# A minibinder and its interface with a DUF2384 protein

Our target was a DUF2384 domain-containing protein from Bacteroidota.

Target sequence: MKIIKNGISKTYLEVLKKATSLDYDSLAGALSVTRATLINKKGTEKFSGQISERIVSLADLYSFGYEVFEDKDRFNKWMFIPNQALGGLAPFDIVDNYYGREEIRSLIGRVAYGVYS

Starting binder: MSEELKKLIEELIELGPDNLKAMLLLALILQNMADYEEAKEELKEMAEKGIITKEQLDERLKIVKEEMEGNEEEQIKRIREILKEIKKKAKQ

The predicted pose of the binder on its target:
Amino acid sequence: MKIIKNGISKTYLEVLKKATSLDYDSLAGALSVTRATLINKKGTEKFSGQISERIVSLADLYSFGYEVFEDKDRFNKWMFIPNQALGGLAPFDIVDNYYGREEIRSLIGRVAYGVYS
Amino acid sequence: MSEELKKLIEELIELGPDNLKAMLLLALILQNMADYEEAKEELKEMAEKGIITKEQLDERLKIVKEEMEGNEEEQIKRIREILKEIKKKAKQ
């Protein structure tokens, strides 16, 4: 399946929004777009390729977090908790770019290792 | 859509409504099905308008069908992986 071949639908975004419990302001920040950009799409309408890639990247990150934490509510809250490994920033403060998402992914992996060791 | 895919989708809906990967995959499957139906309708309209010949329509519909079938195989693989993970966790 070619996930971003034809762009990502508003329906996909709504599934992500429901699972993460993010409001549109937070989601727009995480995706580096305006709130209006997200809200004005409906149903099967598709986002641009660039925005679609960001949506998929965010979905992948949260899916990994849920897999590792095995508790969606705990992971959702953890994304907003200031973290010393991030210089006192919350993971959500740096989620809006590729480097930040990679750093969060690495931190999620370390949490899993610490929990099991 | 094949019987195997239908059965797997039903199982995914039953076992995975709280699984983000499962629900995102279902959204992609629905999007993909709509895209293939739209492509077929566009080709039929082009043939009705004389933009392409009947032979060209048949050839292009075959290509769309082959792409749909290949994508279906990928979808089946993805659903099976997710269902395996869900069932593994249920046994823990």

Every structure and binding outcome here was predicted by computation, and none was checked by experiment.

## The binder's first helix and the middle of its second

We began with the binder's leucine 15 to glutamate, and the predicted change in binding was essentially nil. Neither side chain, on the first helix, kept a contact with the target, so the starting design remained the running best.

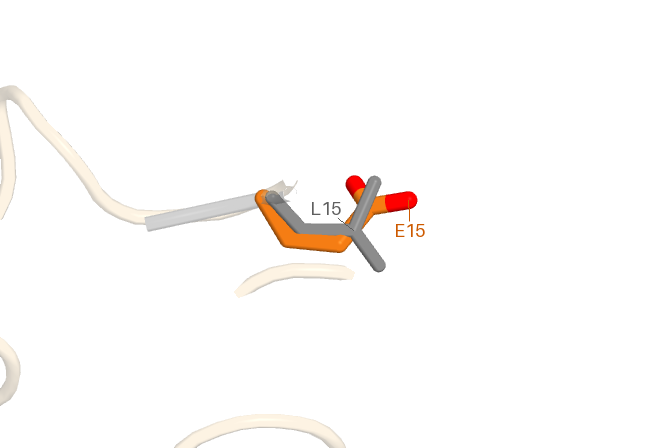
Leucine 15 to glutamate, with the old side chain gray and the new one orange; target residues, blue in close-ups, are too distant to appear here. Throughout, dashed lines are the polar contacts of just the one model drawn; the text follows the consensus of the predictions, so the two can differ.

The next mutant, leucine 28 to phenylalanine with glutamine 31 to aspartate, was predicted to engage the target far less strongly than the running best. Both sites lay on the second helix. Phe28 kept the target's Ile3 but lost its Tyr12, while Asp31 bonded to its Ser9 but lost glutamine's hydrogen bonds to the Gly7 and Ser9 backbone. Either loss could have mattered.

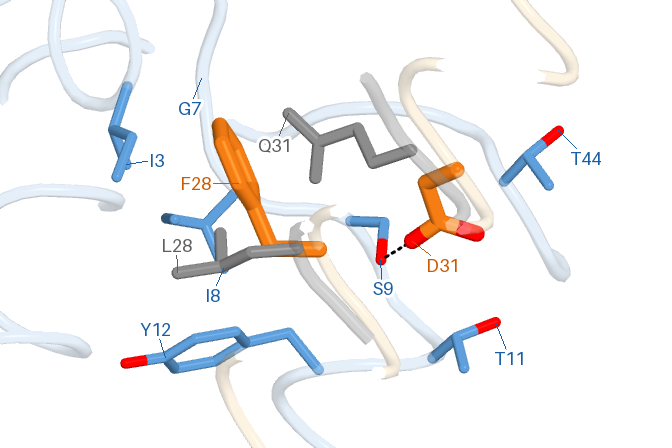
Leucine 28 to phenylalanine and glutamine 31 to aspartate, near target Ile3, Gly7, Ser9 and Tyr12.

Leucine 25 to histidine with alanine 27 to asparagine yielded a far looser binder in the prediction, with no reliable placement on the target. Leu25 had made no lasting contact, whereas Ala27 had rested against the target's Tyr12. A larger, polar group may have fitted poorly there.

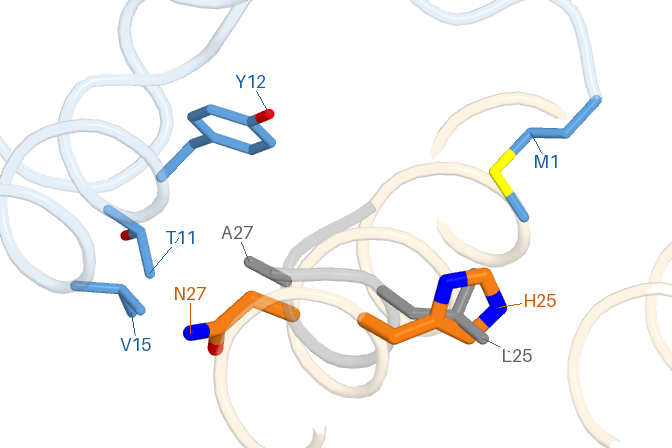
Leucine 25 to histidine and alanine 27 to asparagine, overlaid on the earlier pose near target Met1, Tyr12 and Val15.

For leucine 24 to phenylalanine with glutamine 31 to methionine, computed affinity came out far behind the running best. The binding arrangement was uncertain, so we can reason only from the old contacts. A ring may have crowded Leu24's place against the target's Tyr12 and Val15, and methionine lacks glutamine's hydrogen-bonding amide.

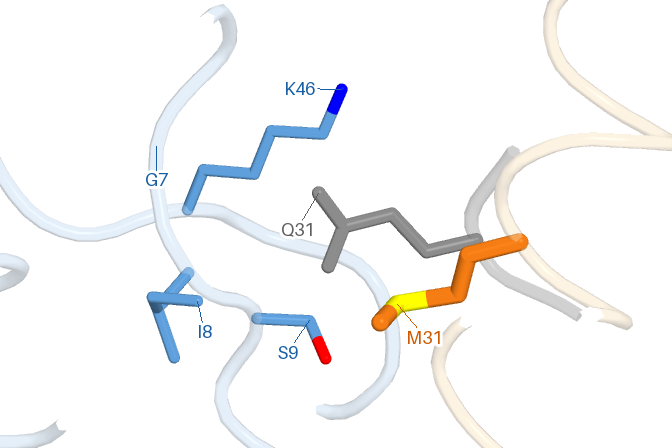
Glutamine 31 to methionine, overlaid on the earlier pose near target Gly7, Ser9 and Lys46.

Leucine 20 to phenylalanine with glutamine 31 to glutamate was predicted to reduce affinity sharply, and gave no dependable complex. Leu20 had sat among the target's Leu16, Ala19, Tyr62, Ser63 and Tyr66. Glutamate keeps glutamine's shape but cannot donate a hydrogen bond to the backbone. This pair alone could not separate the two effects.

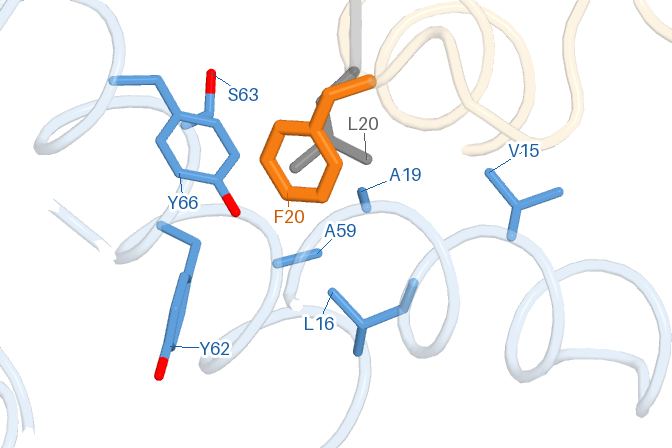
Leucine 20 to phenylalanine, among target Leu16, Ala19, Tyr62 and Tyr66.

With alanine 27 to tyrosine and glutamate 74 to glutamine, the predicted change in binding was a large decrease, and the pose was unresolved. Glu74, on the third helix, had only grazed the target's Met1 and Lys2. The likelier trouble was a bulky ring where a methyl group had met the target's Tyr12.

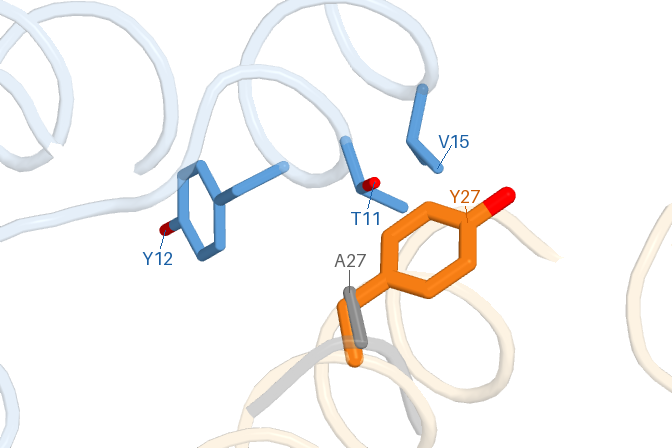
Alanine 27 to tyrosine, overlaid on the earlier pose near target Thr11, Tyr12 and Val15.

## The target's helical face around Val15

The mutant carrying methionine 23 to glutamine and lysine 44 to glutamate engaged the target more strongly in the model, and became the running best. The contacts did not explain why. Gln23 brushed the target's Val15 just as methionine had, and binder position 44 had no steady partner before or after.

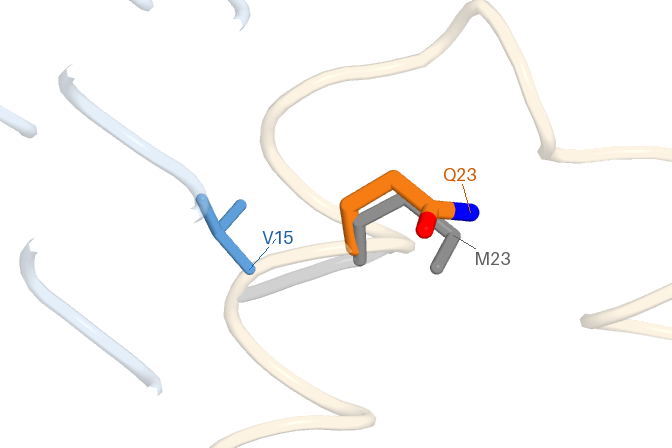
Methionine 23 to glutamine, beside target Val15.

On that background, leucine 20 to phenylalanine, now alone, yielded a tighter predicted binder and was carried forward. The ring kept the target's Leu16, Tyr62, Ser63 and Tyr66 and added Val15, Ala19 and Ala59, apparently filling this largely hydrophobic pocket more completely. Binder Gln23 also settled against Val15, and Leu30 and Gln31 reached the target's Thr44, though contacts from Lys21 to target Ser63 and Gln31 to target Lys46 lapsed. In hindsight, Glu31 was the likelier culprit in the earlier pairing, although the backgrounds differed.

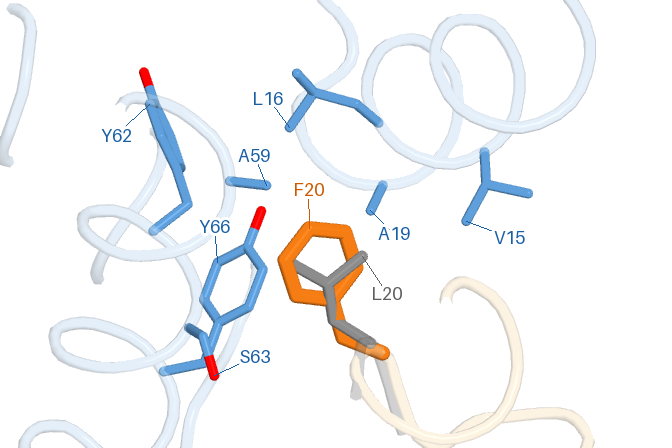
Leucine 20 to phenylalanine, among target Val15, Leu16, Ala19, Ala59, Tyr62, Ser63 and Tyr66.

For phenylalanine 20 to alanine with leucine 30 to asparagine, modelled affinity fell far behind the running best. Of the whole target pocket, Ala20 reached only Tyr66. Asn30 lost the target's Thr44, and the binder shifted. Emptying the pocket probably cost a good deal, but both substitutions removed packing.

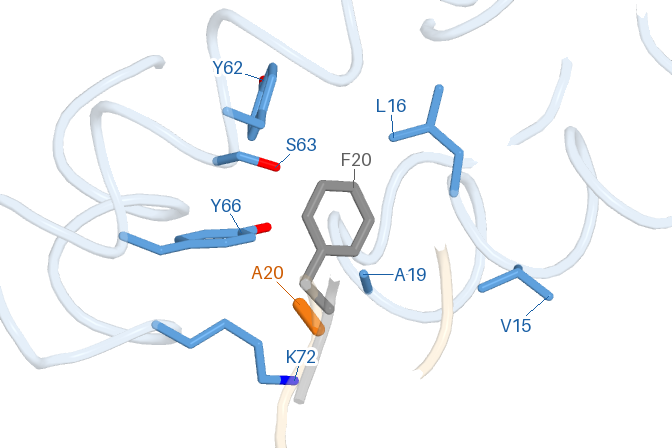
Phenylalanine 20 to alanine, near target Val15, Leu16, Tyr62 and Tyr66.

Glutamine 23 to methionine with glutamate 74 to tyrosine was predicted to reduce affinity. Either residue at 23 lay against the target's Val15, and neither at 74 held a contact, so the contacts offered no explanation. Both comparisons of methionine with glutamine favored the design with Gln23, but each involved a second substitution.

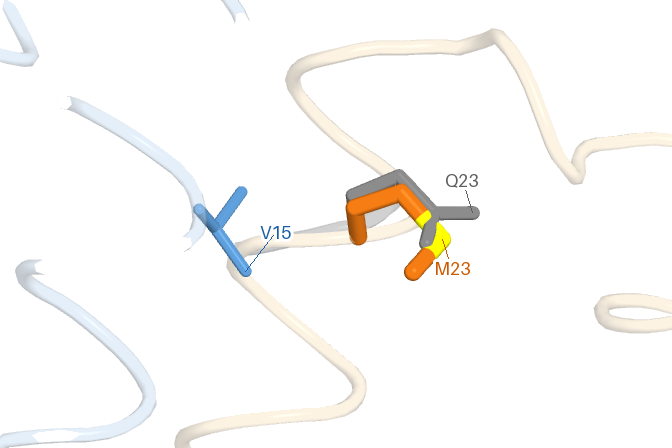
Glutamine 23 to methionine, beside target Val15.

For glutamine 23 to glutamate with leucine 24 to lysine, the computed change in binding was a steep drop, with no trustworthy pose. Both old residues had touched the target's Val15, and Leu24 its Tyr12 as well. Burying charges against that nonpolar surface would plausibly strip them of water with little in return.

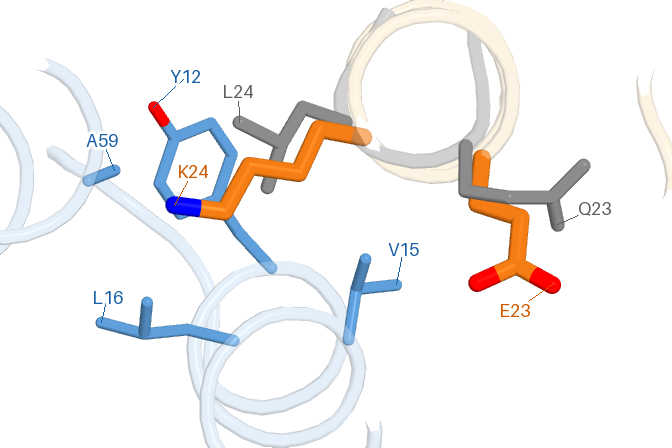
Glutamine 23 to glutamate and leucine 24 to lysine, overlaid on the earlier pose near target Tyr12 and Val15.

The mutant with leucine 24 to alanine and leucine 28 to phenylalanine was expected to engage the target far less strongly, and could not be placed with confidence. Both leucines had leaned on the target's Tyr12, with Val15 and Ile3 as their other partners. Shrinking one and enlarging the other may have spoiled that fit.

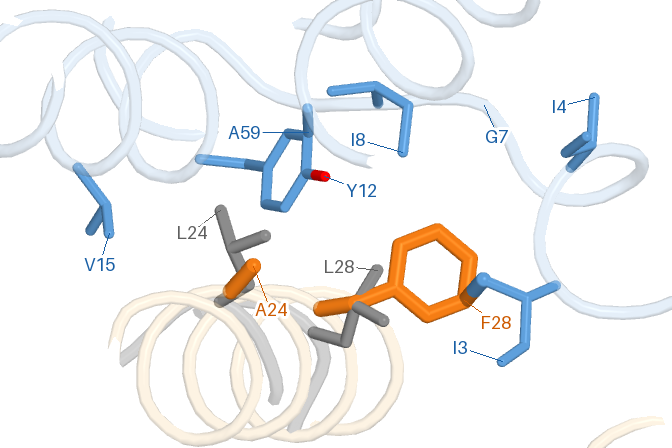
Leucine 24 to alanine and leucine 28 to phenylalanine, near target Ile3, Tyr12 and Val15.

## The target's N-terminal loop

Asparagine 32 to aspartate with tyrosine 36 to phenylalanine yielded a tighter binder in the prediction, and both substitutions joined the running best. Neither old residue had held onto the target. Now the pose shifted, Asp32 met the target's Ile4, and Phe36 covered its Ile3 and Ile4, a natural setting for a nonpolar ring. Binder Asp35 gained Ile4 and a hydrogen bond to the target's Lys5 backbone, and Gln31 regained target Lys46, while Leu28 let go of Ile3. The benefit seemed to come from a broader hold on this loop, though neither substitution was tested alone.

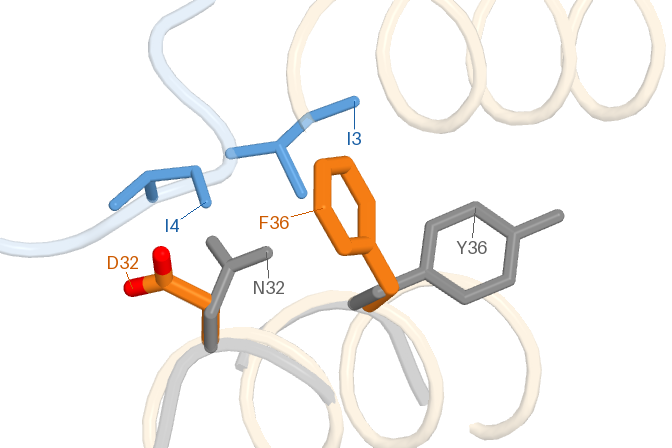
Asparagine 32 to aspartate and tyrosine 36 to phenylalanine, beside target Ile3 and Ile4.

With the binder's glutamate 67 to leucine, predicted affinity came out far behind. From the third helix, Glu67 had lain against the target's Ile3, and leucine, though more hydrophobic, did not keep that contact. Binder Asp32 also lost target Ile4, and Asp35 lost its packing and backbone bond with target Lys5. Glu67 may therefore have helped seat the whole loop.

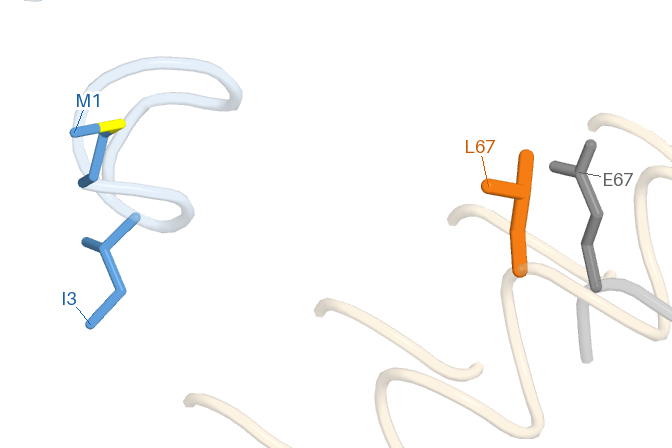
Glutamate 67 to leucine, near target Met1 and Ile3.

Glutamine 31 to asparagine was predicted to reduce affinity greatly. Asn31 still bonded to the target's Ser9, but lost the backbone bonds to Gly7 and Ser9 and the packing against Ser9, Thr44 and Lys46. Binder Leu30 came off Thr44 too. Notice that the amide was unchanged and the side chain just one carbon shorter, which suggested that reach mattered as well as chemistry.

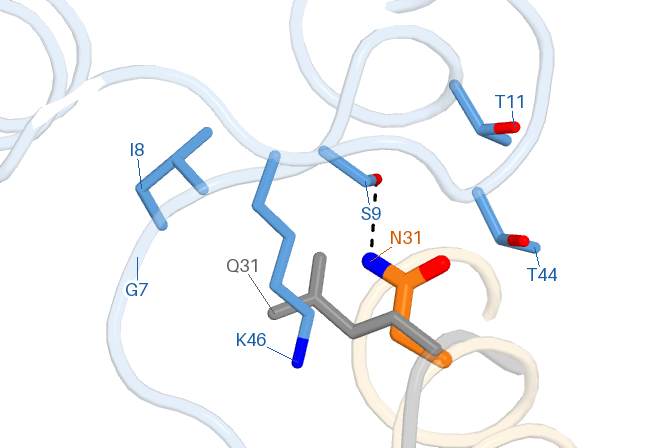
Glutamine 31 to asparagine, near target Gly7, Ser9, Thr44 and Lys46.

## Along the binder's second helix

For alanine 27 to aspartate, the modelled change in binding was a large decrease, and no clear pose emerged. Ala27 had been tucked against the target's Thr11 and Tyr12. Burying a charge may have hurt, but the neutral asparagine and tyrosine had also appeared in poor mutants, so limited room was the simplest shared explanation.

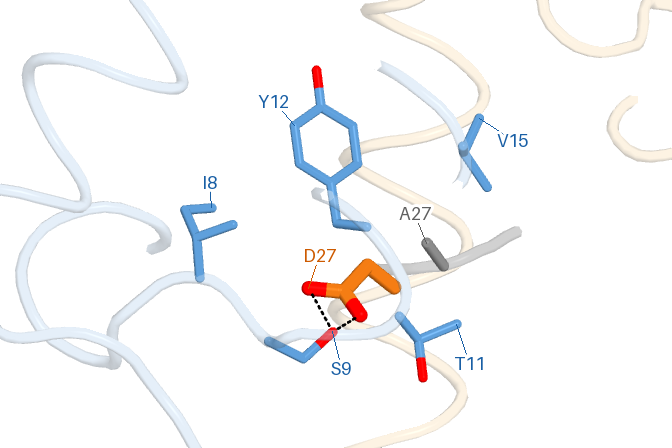
Alanine 27 to aspartate, near target Ser9, Thr11 and Tyr12.

The mutant combining leucine 24 to tyrosine with glutamine 31 to leucine was predicted to engage the target far more weakly, and its position was uncertain. Tyrosine added bulk where Leu24 had met the target's Tyr12 and Val15, and a leucine side chain could make none of Gln31's hydrogen bonds. Either might have been enough.

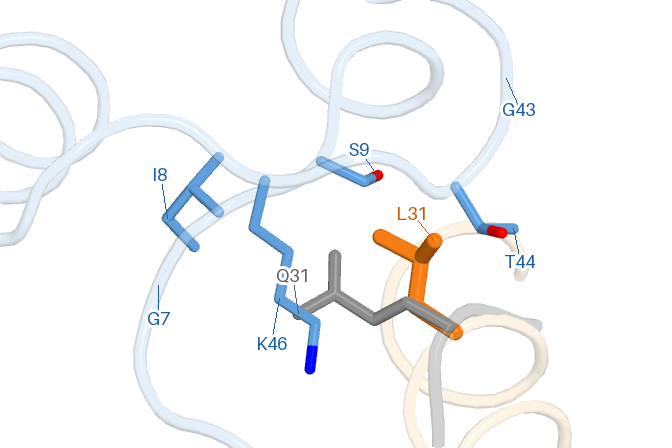
Glutamine 31 to leucine, overlaid on the earlier pose near target Gly7, Ser9, Thr44 and Lys46.

Phenylalanine 20 to asparagine with alanine 34 to histidine yielded a far looser computed binder, without a convincing pose. A small polar amide was probably a poor replacement for the ring in the hydrophobic pocket, and histidine may have crowded the target's Thr44, where Ala34 had rested.

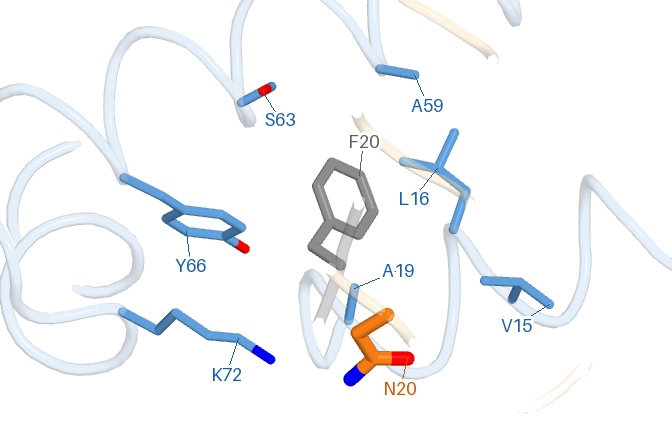
Phenylalanine 20 to asparagine, near target Val15, Leu16, Ala19 and Tyr66.

For leucine 28 to tyrosine, predicted affinity came out far behind the running best. Tyr28 traded packing against the target's Tyr12 for a hydrogen bond to its Asn6. The binder moved, its Asp32 and Asp35 left target Ile4, and Asp35 lost the Lys5 backbone bond. The new hydrogen bond apparently could not repay that disruption.

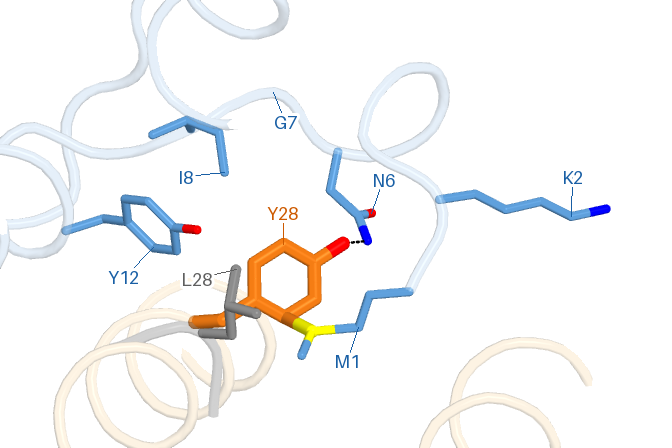
Leucine 28 to tyrosine, near target Asn6, Gly7 and Tyr12.

## The whole interface

The best design overall carried leucine 20 to phenylalanine, methionine 23 to glutamine, asparagine 32 to aspartate, tyrosine 36 to phenylalanine and lysine 44 to glutamate. It was predicted to bind far better than the start, with a confidently modelled interface.

Final binder: MSEELKKLIEELIELGPDNFKAQLLLALILQDMADFEEAKEELEEMAEKGIITKEQLDERLKIVKEEMEGNEEEQIKRIREILKEIKKKAKQ

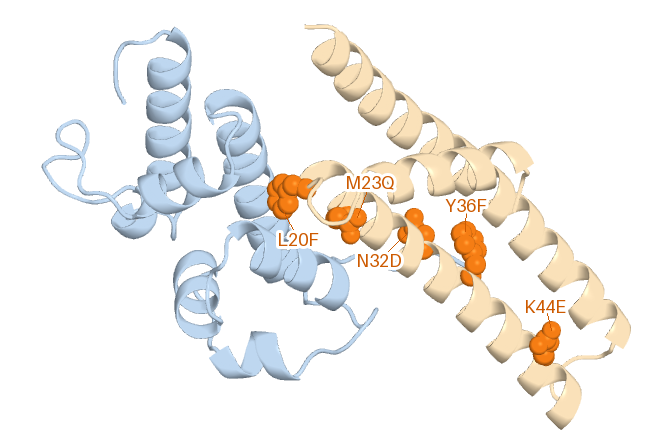
The final complex, with the target pale blue, the binder pale orange and the substituted side chains as orange spheres.

So what did this target want? The predictions favored a helix with a large hydrophobic ring, Phe20, in the pocket between the target's Leu16 and Tyr66, followed by Leu24, a small Ala27 and Leu28 around its Tyr12. They favored Gln31, an amide long enough to reach the target's Gly7 and Ser9 backbone.

At the target's Ile3 to Lys5, they favored Asp32 and Phe36 as a pair, supported by Glu67. Nearby, the binder's Asp35 and Glu38 formed salt bridges with target Lys46 and Lys5, respectively, though neither was varied. Gln23 and Glu44 were also favored together, for unclear reasons.

The predictions argued against small or polar residues at 20, anything larger than alanine at 27, aromatics at 28, leucine at 67, and every replacement tried for Leu24 or Gln31. Those warnings were firmest at 27, 28, 31 and 67, where single substitutions isolated the effect.